# An antibody against the N-terminal face of a phage protein

The most distinctive residue of this site is the very first in the chain, a methionine that offers both a flexible hydrophobic side chain and an exposed stretch of backbone. It belongs to a phage protein from Streptococcus, and the binder is an antibody Fv.

Target: MRFADRVDLVAVTKERYDPDLGEYVGKDEQSLRVPAYVMDMSLDRQKLVYGEFKKDTKTVFLKRKPSFVFSKILYKGKPYKVTAEKQSDTVFYLEGDDSLG

Starting design: VH: DVQLQESGPSLVKPSQTLSLTCSVTGDTEDYDPWSWIRKFPGNRLEYMGFVHGKDFTMYNPSLKSRISITRDTSKNQYYLDLNSVTTEDTATYYCANLKDDYWGQGTLVTVSA VL: DIVLTQSPATLSVTPGNSVSLSCRASQSVGSNLHWYQQKSHESPRLLIKYASERVSGIPSRFSGSGSGTDFTLSINSVETEDFGMYFCQQEKQFPLTFGGGTKLEIK

Computed backbone of the complex, before any changes:
């Protein structure tokens, strides 16, 4: 297990609803690129974590405890949703974000 | 200048719990992963599991609920507990940090009546 | 589990000759495959990480190649200290798995 991967921790803040547009605006994104170890989830692990098989799932291990709160992770340019269930300060379960970001 | 040393019994009876300690000296990172790996007679290696950070663990499904890996940060020690052993658990047991390729010397544990 | 199949199981070689050791994965591991050496009565030692990256301090006669499912460890001009066991290991998916090993012995 080596922290040779790099991931971007992304925080999305200051989102406000604009009633004139009927959508949320003012979205800020801040990111920090950190060393990580990223592995694929086995089918057994996917079933345990998600209750079903998923197309693109990862477990990410951060080298250090992150310095800010984040809501998503970019790995090799692809966005991943972080599972809401907390695993630890440095370990996160990821699911590929099929939405166009 | 990180050193790992396994300690514990060399002989365990079937159905008992195999308990090993890994003592670590030298400079380590707070979130280093610490692994247990065993080598069976015939040179087959099995990755048993690890502990990472405070208390996050992953265990090889082949060991199911028989395995527990814990740490004591005040003593800089990591522990392996393997329940309900059989003669098939006879192996040389290693503690390791695979991040930086640190291994203990290995300890042979024989499970015999 | 990802099964790593190493071949040959035993490789007899005269010192000074060159050899290649094979590791094949049951599914793609990308480049997340490592090579270890283990001599008698010693702990494993990492030789090559990420298929082809030689670890600092490992002699240049060791090299690795491959990606996906087919990987090779090459030893150019084998020396007497090179005899022992060689294992491949993948870190793409948990559990981490090792190959069955290749024993390199003197001919």
């Amino acid at each position: 297990m080596r922290f040779a991967d790099r991931v971007d921790l992304v925080a999305v803040t200051k989102e406000r609803y604009d009633p004139d547009l009927g959508e949320y605006v003012g979205k800020d994104e801040q990111s920090l690129r950190v060393p990580a170890y990223v592995m694929d989830m086995s089918l057994d692990r996917q079933k345990l974590v998600y209750g079903e098989f998923k197309k693109d799932t990862k477990t990410v291990f951060l080298k250090r405890k992150p310095s800010f709160v984040f809501s998503k992770i970019l790995y090799k340019g692809k966005p991943y949703k972080v599972t809401a269930e907390k695993q630890s300060d440095t370990v996160f379960y990821l699911e590929g974000d099929d939405s166009l970001g | 200048d990180v050193q790992l040393q396994e300690s514990g019994p060399s002989l365990v009876k079937p159905s008992q719990t195999l308990s090993l300690t890994c003592s670590v000296t030298g400079d380590t990172e707070d979130y280093d992963p610490w692994s247990w790996i065993r080598k069976f007679p015939g040179n087959r290696l099995e990755y048993m599991g690890f502990v990472h950070g405070k208390d996050f663990t992953m265990y090889n499904p082949s060991l199911k609920s028989r395995i527990s890996i814990t740490r004591d940060t005040s003593k800089n020690q990591y522990y392996l507990d393997l329940n309900s052993v059989t003669t098939e658990d006879t192996a040389t047991y290693y503690c390791a940090n695979l991040k930086d390729d640190y291994w203990g010397q290995g300890t042979l544990v024989t499970v015999s009546a | 589990d990802i099964v790593l199949t190493q071949s040959p199981a035993t490789l007899s070689v005269t010192p000074g000759n060159s050899v290649s050791l094979s590791c094949r994965a049951s599914q793609s591991v990308g480049s997340n495959l490592h090579w270890y050496q283990q001599k008698s009565h010693e702990s494993p030692r990492l030789l090559i990480k990420y298929a082809s990256e030689r670890v600092s301090g490992i002699p240049s006669r060791f090299s690795g190649s491959g990606s996906g499912t087919d990987f090779t460890l090459s030893i150019n001009s084998v020396e007497t200290e090179d005899f022992g066991m060689y294992f491949c290991q993948q870190e793409k998916q948990f559990p981490l798995t090792f190959g069955g090993g290749t024993k390199l012995e003197i001919k």

The structures and binding outcomes here are all predictions, with no experimental measurement behind them. Numbering runs sequentially along each chain and follows no antibody scheme. Binder residues are marked heavy or light; all others are the target's.

At the start, heavy P33 and heavy F50 touch the target's M1, while light H34 and light E91 make polar contacts with R2. Each step mutates the template, meaning the best design so far.

## The flanks of the site

The first step is heavy F56Y, in CDR-H2. In silico, its affinity is on par with the template's. Either ring rests against the target's F61, Q87 and V91, and the tyrosine adds a hydrogen bond to Y93. That bond may only repay the cost of taking the hydroxyl out of water. The template stays.

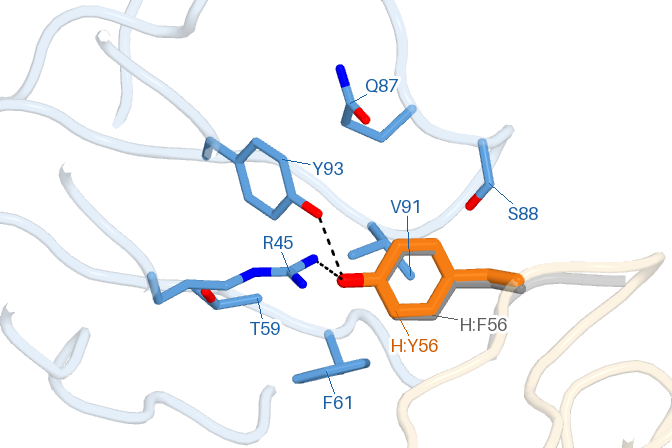
Heavy F56Y near the target's F61, Q87, V91 and Y93, with the old side chain gray, the new one orange and target residues blue. The close-ups each come from a single predicted structure, whose polar contacts are dashed; a bond that most other predictions lack is treated as absent in the text.

For light K92R, in CDR-L3, the predicted verdict is neutral for binding. Arginine preserves lysine's backbone hydrogen bond, packing and salt bridge with the target's D40, though its charge comes close to K58 and K76. The two long cations seem interchangeable, and lysine remains.

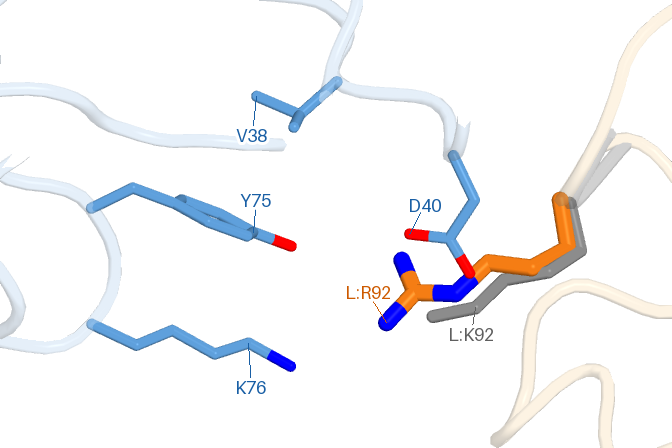
Light K92R with the target's V38, D40, Y75 and K76.

The heavy Y31N mutant, in CDR-H1, is expected to bind less avidly than the template. Tyrosine lies against the target's K65 and T90, whereas asparagine touches K63 and hydrogen-bonds to its backbone. The small amide may be a poor substitute for a flat ring.

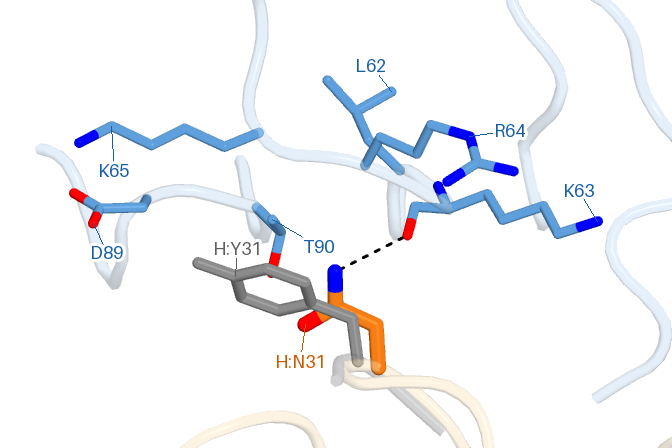
Heavy Y31N with the target's K63, K65 and T90.

## Around the target's M1 and its neighbours

With heavy P33F, also in CDR-H1, predicted binding improves. Proline touches only the target's M1, but phenylalanine also reaches F3, Y37 and F61. Light L96 now meets M1 as well, and heavy K99 meets R2. The ring probably fills a hydrophobic space that proline leaves open. This variant becomes the template.

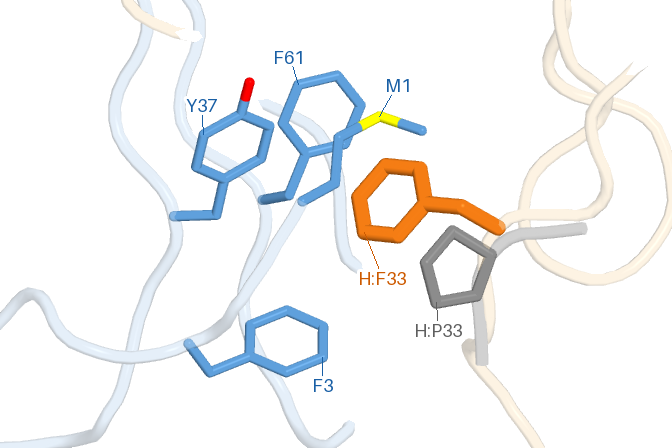
Heavy P33F among the target's M1, F3, Y37 and F61.

Light L96F, in CDR-L3, has a computed affinity level with the new template's. The larger side chain keeps the target's M1 and adds Y37 and M39, but heavy F33 loses Y37 and heavy Y31 loses K65. The gains and losses may cancel, and leucine stays.

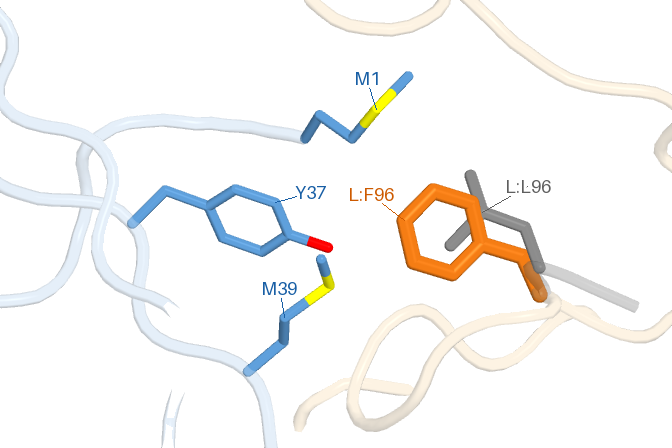
Light L96F beside the target's M1, Y37 and M39.

Light K92N is predicted to destabilize binding. The backbone hydrogen bond to the target's D40 survives, but a further hydrogen bond replaces lysine's packing there, and light E91 slips off M1. Since arginine was tolerated, length and positive charge probably both help beside this aspartate.

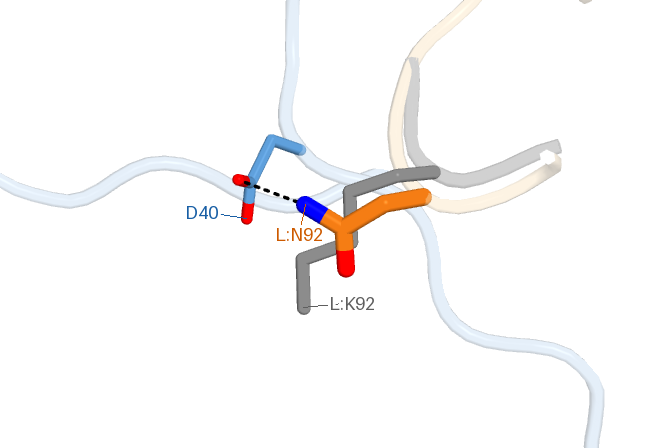
Light K92N next to the target's D40.

The heavy H52G mutant, in CDR-H2, should bind far less avidly than the template, according to the prediction. Histidine leans on the target's F61 and hydrogen-bonds to T90; glycine makes no lasting contact. Heavy Y31 also loses K65 and heavy F33 loses Y37, suggesting that the histidine supports the neighbouring loop too.

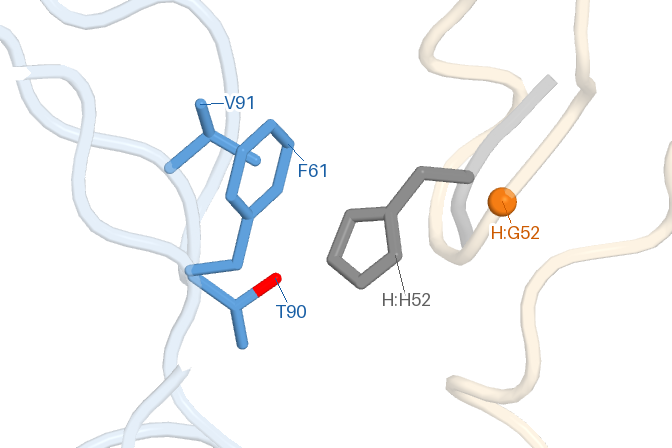
Heavy H52G with the target's F61, T90 and V91.

For heavy F33E, modelled binding deteriorates sharply. Phenylalanine sits among the target's M1, F3, Y37 and F61, but the glutamate variant cannot be placed on the target with confidence, so its contacts are unknown. Burying a charge among those side chains would plausibly be costly.

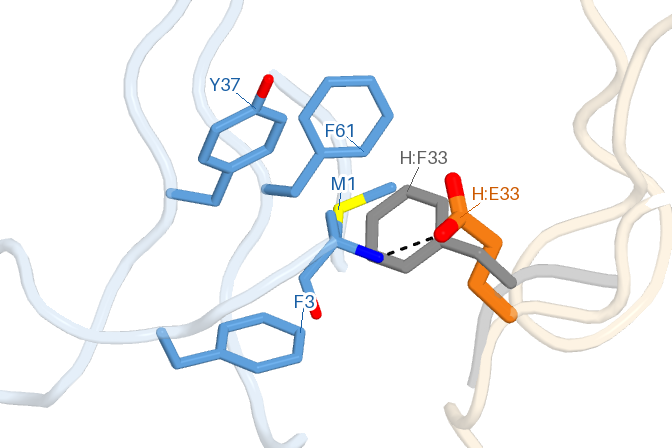
Heavy F33E with the target's M1, F3, Y37 and F61.

In silico, light Y50N, in CDR-L2, lowers affinity relative to the template. Tyrosine covers the target's R2 and A4, while asparagine only grazes A4. A broad ring can lie along an arginine in a way a short amide cannot, which likely accounts for the decline.

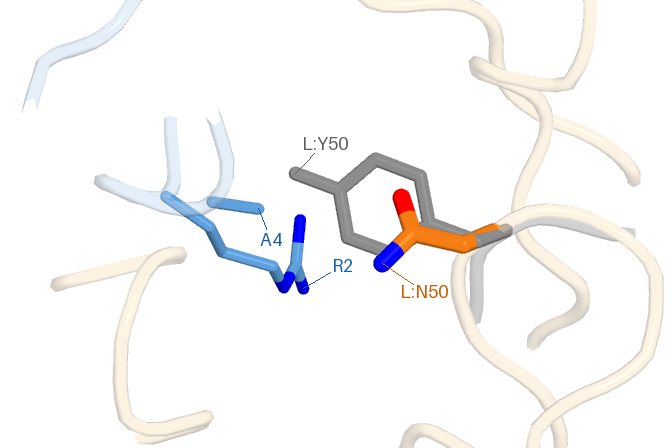
Light Y50N beside the target's R2 and A4.

Heavy F50Y, in CDR-H2, is predicted to be strongly destabilizing for binding. Both rings contact the target's M1 and F61, and the only loss is between heavy M58 and R45, so the contacts do not explain so large a drop. Perhaps the hydroxyl finds neither room nor a partner here. The same substitution was harmless at heavy 56, a reminder that surroundings decide what counts as conservative.

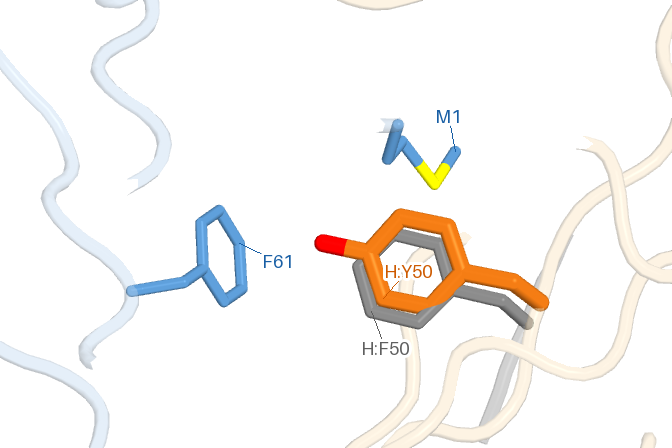
Heavy F50Y against the target's M1 and F61.

## The loops bordering the centre

The light K92G mutant is expected to hold the target less tightly than the template does. Glycine loses both the packing and the backbone hydrogen bond with the target's D40. Nearby, light E91 loses its bond to Y37 and light Q93 leaves S42. Glycine can make backbone bonds, so its flexibility may be loosening the loop.

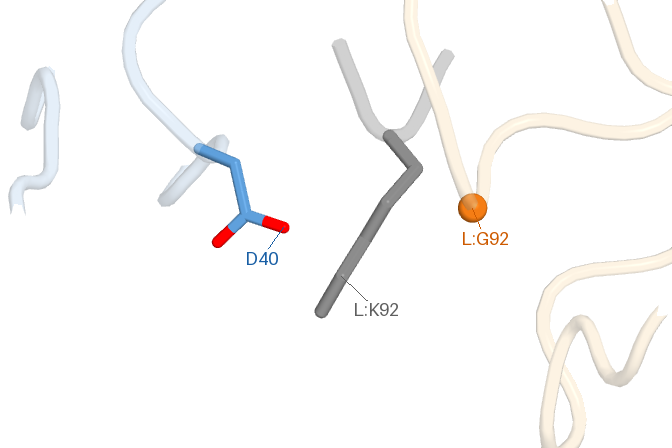
Light K92G near the target's D40.

With heavy Y31R, predicted binding falls steeply. Tyrosine's contacts with the target's K65 and T90 give way to nothing persistent, and heavy K99 loses F3. A positive charge may be unwelcome near the target's K63 and K65, which could explain why arginine fares worse than asparagine did.

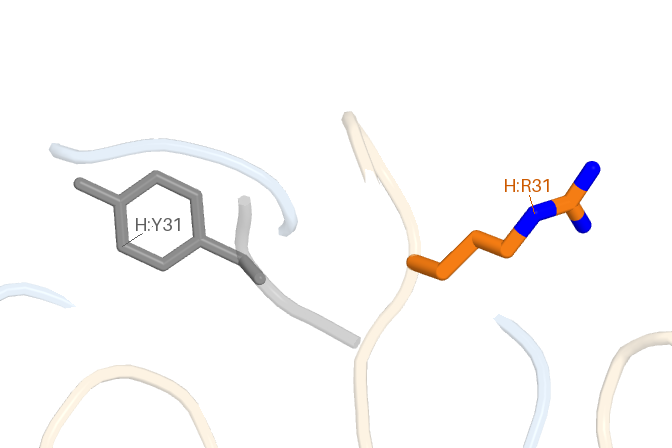
Heavy Y31R, with the old binder laid onto the new pose and no target residue close enough to be drawn.

Heavy K99E, in CDR-H3, has a lower computed affinity than the template. Glutamate keeps lysine's contacts with the target's R2 and F3 and even gains a salt bridge to K63, while heavy M58 loses R45. These contacts leave the decline unexplained, but they show that a new salt bridge guarantees nothing.

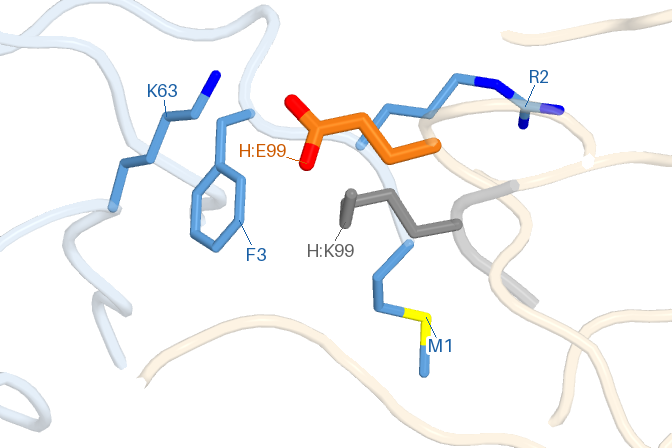
Heavy K99E with the target's M1, R2, F3 and K63.

## Between the target's M1 and F61

For heavy F50I, the predicted verdict is destabilizing. Isoleucine still touches the target's M1 but no longer reaches F61. Hydrophobicity alone seems insufficient: the position appears to need a flat ring and, given the tyrosine result, one without a polar tip.

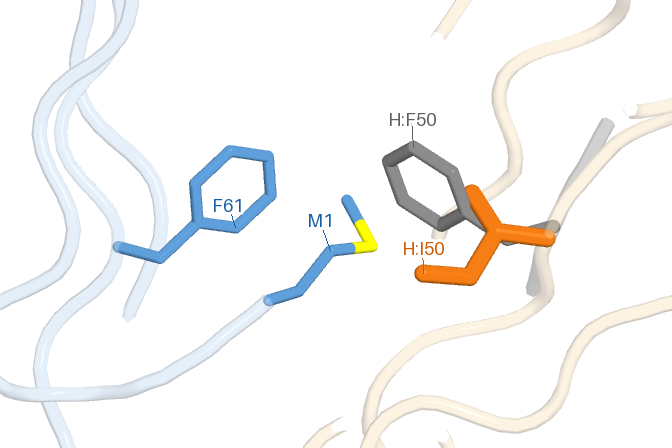
Heavy F50I with the target's M1 and F61.

The heavy F50E mutant is likewise expected to bind less avidly than the template. Glutamate trades the target's M1 and F61 for a salt bridge to R2. Around it, heavy F33 shifts from M1 to R2, and heavy L98 loses its backbone hydrogen bond to R2. The ion pair apparently cannot pay for the disturbed packing.

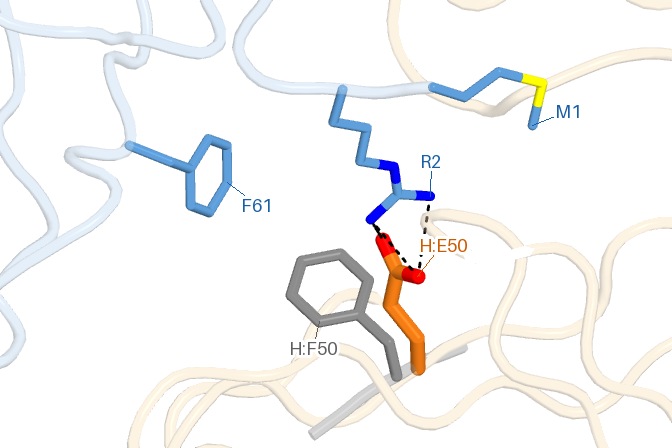
Heavy F50E with the target's M1, R2 and F61.

## The rim of the site

For light Q93S, in CDR-L3, binding deteriorates in the prediction. Glutamine reaches the target's S42, whereas serine only brushes D40. Light F94 also loses M39, and light K92 comes near the like charge of K58. The longer side chain may help seat the whole loop.

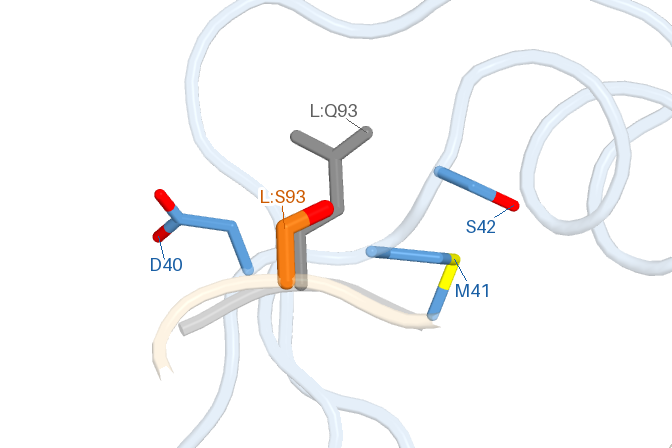
Light Q93S beside the target's D40, M41 and S42.

In silico, light N32K, in CDR-L1, raises affinity above the template's. Asparagine scarcely meets the target's Y37, but lysine forms a salt bridge with D5 and a hydrogen bond to the backbone of V38. Although light E91 loses its packing against M1, the lysine seems to gain by reaching new polar partners from a little-used position. This variant becomes the template.

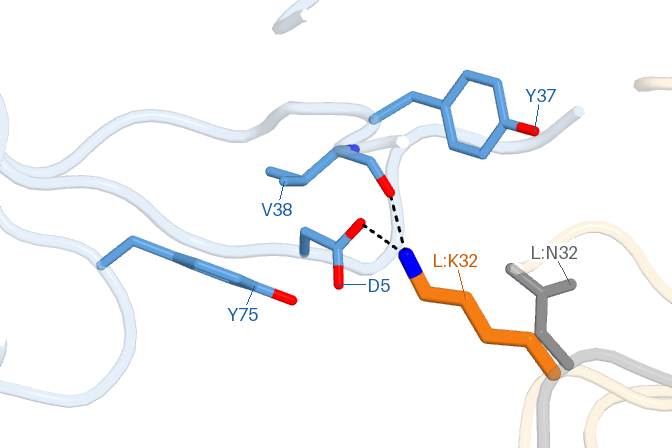
Light N32K with the target's D5, Y37, V38 and Y75.

Heavy Y31H is predicted to be neutral for binding. In this template tyrosine touches only the target's T90, and histidine holds no regular contact, so that contact seems dispensable. The earlier declines with asparagine and arginine may reflect shape or charge more than lost contacts, though they arose on other templates. Tyrosine stays.

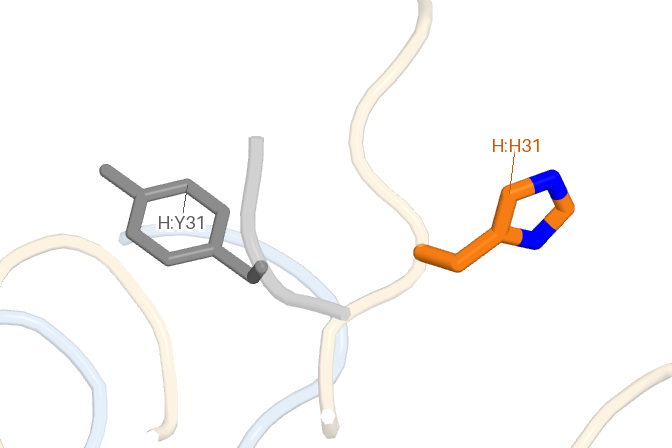
Heavy Y31H, with the old binder laid onto the new pose and no target residue near enough to be drawn.

## The resulting complex

The best design carries heavy P33F and light N32K. It is predicted to bind far better than the starting design, with a confidently modelled interface.

Final design: VH: DVQLQESGPSLVKPSQTLSLTCSVTGDTEDYDFWSWIRKFPGNRLEYMGFVHGKDFTMYNPSLKSRISITRDTSKNQYYLDLNSVTTEDTATYYCANLKDDYWGQGTLVTVSA VL: DIVLTQSPATLSVTPGNSVSLSCRASQSVGSKLHWYQQKSHESPRLLIKYASERVSGIPSRFSGSGSGTDFTLSINSVETEDFGMYFCQQEKQFPLTFGGGTKLEIK

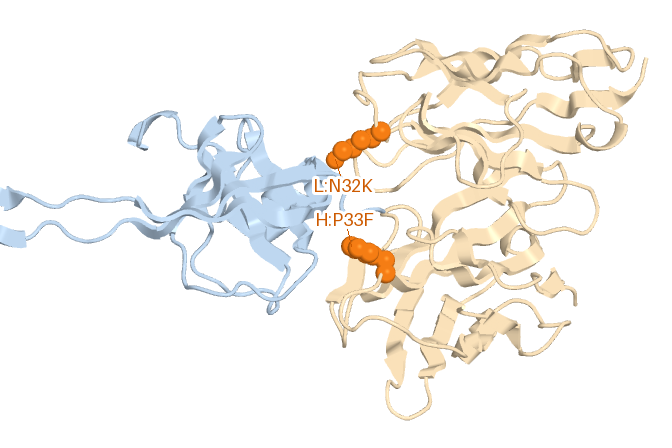
The whole final complex, with the target pale blue, the binder pale orange and the side chains that differ from the start as orange spheres.

## What this target wants

The predictions favor an aromatic centre over the target's M1, F3, Y37 and F61. Phenylalanine suits both heavy 33 and heavy 50, with histidine at heavy 52 linking F61 to T90. The target's R2 is held by light H34, light E91 and the backbone of heavy L98, none of which was varied, and is covered by the ring of light Y50.

Around that centre, they favor long side chains: lysine at light 32 for the target's D5 and V38, lysine or arginine at light 92 for D40, glutamine at light 93 and lysine at heavy 99. There is some freedom at heavy 56 (phenylalanine or tyrosine), light 96 (leucine or phenylalanine) and heavy 31 (tyrosine or histidine).

They disfavor glutamate at heavy 33, 50 or 99, tyrosine or isoleucine at heavy 50, and arginine or asparagine at heavy 31. They also argue against shortening heavy 52 or light 50, 92 or 93. In these models, a new polar contact pays off best where it leaves the central aromatic packing intact.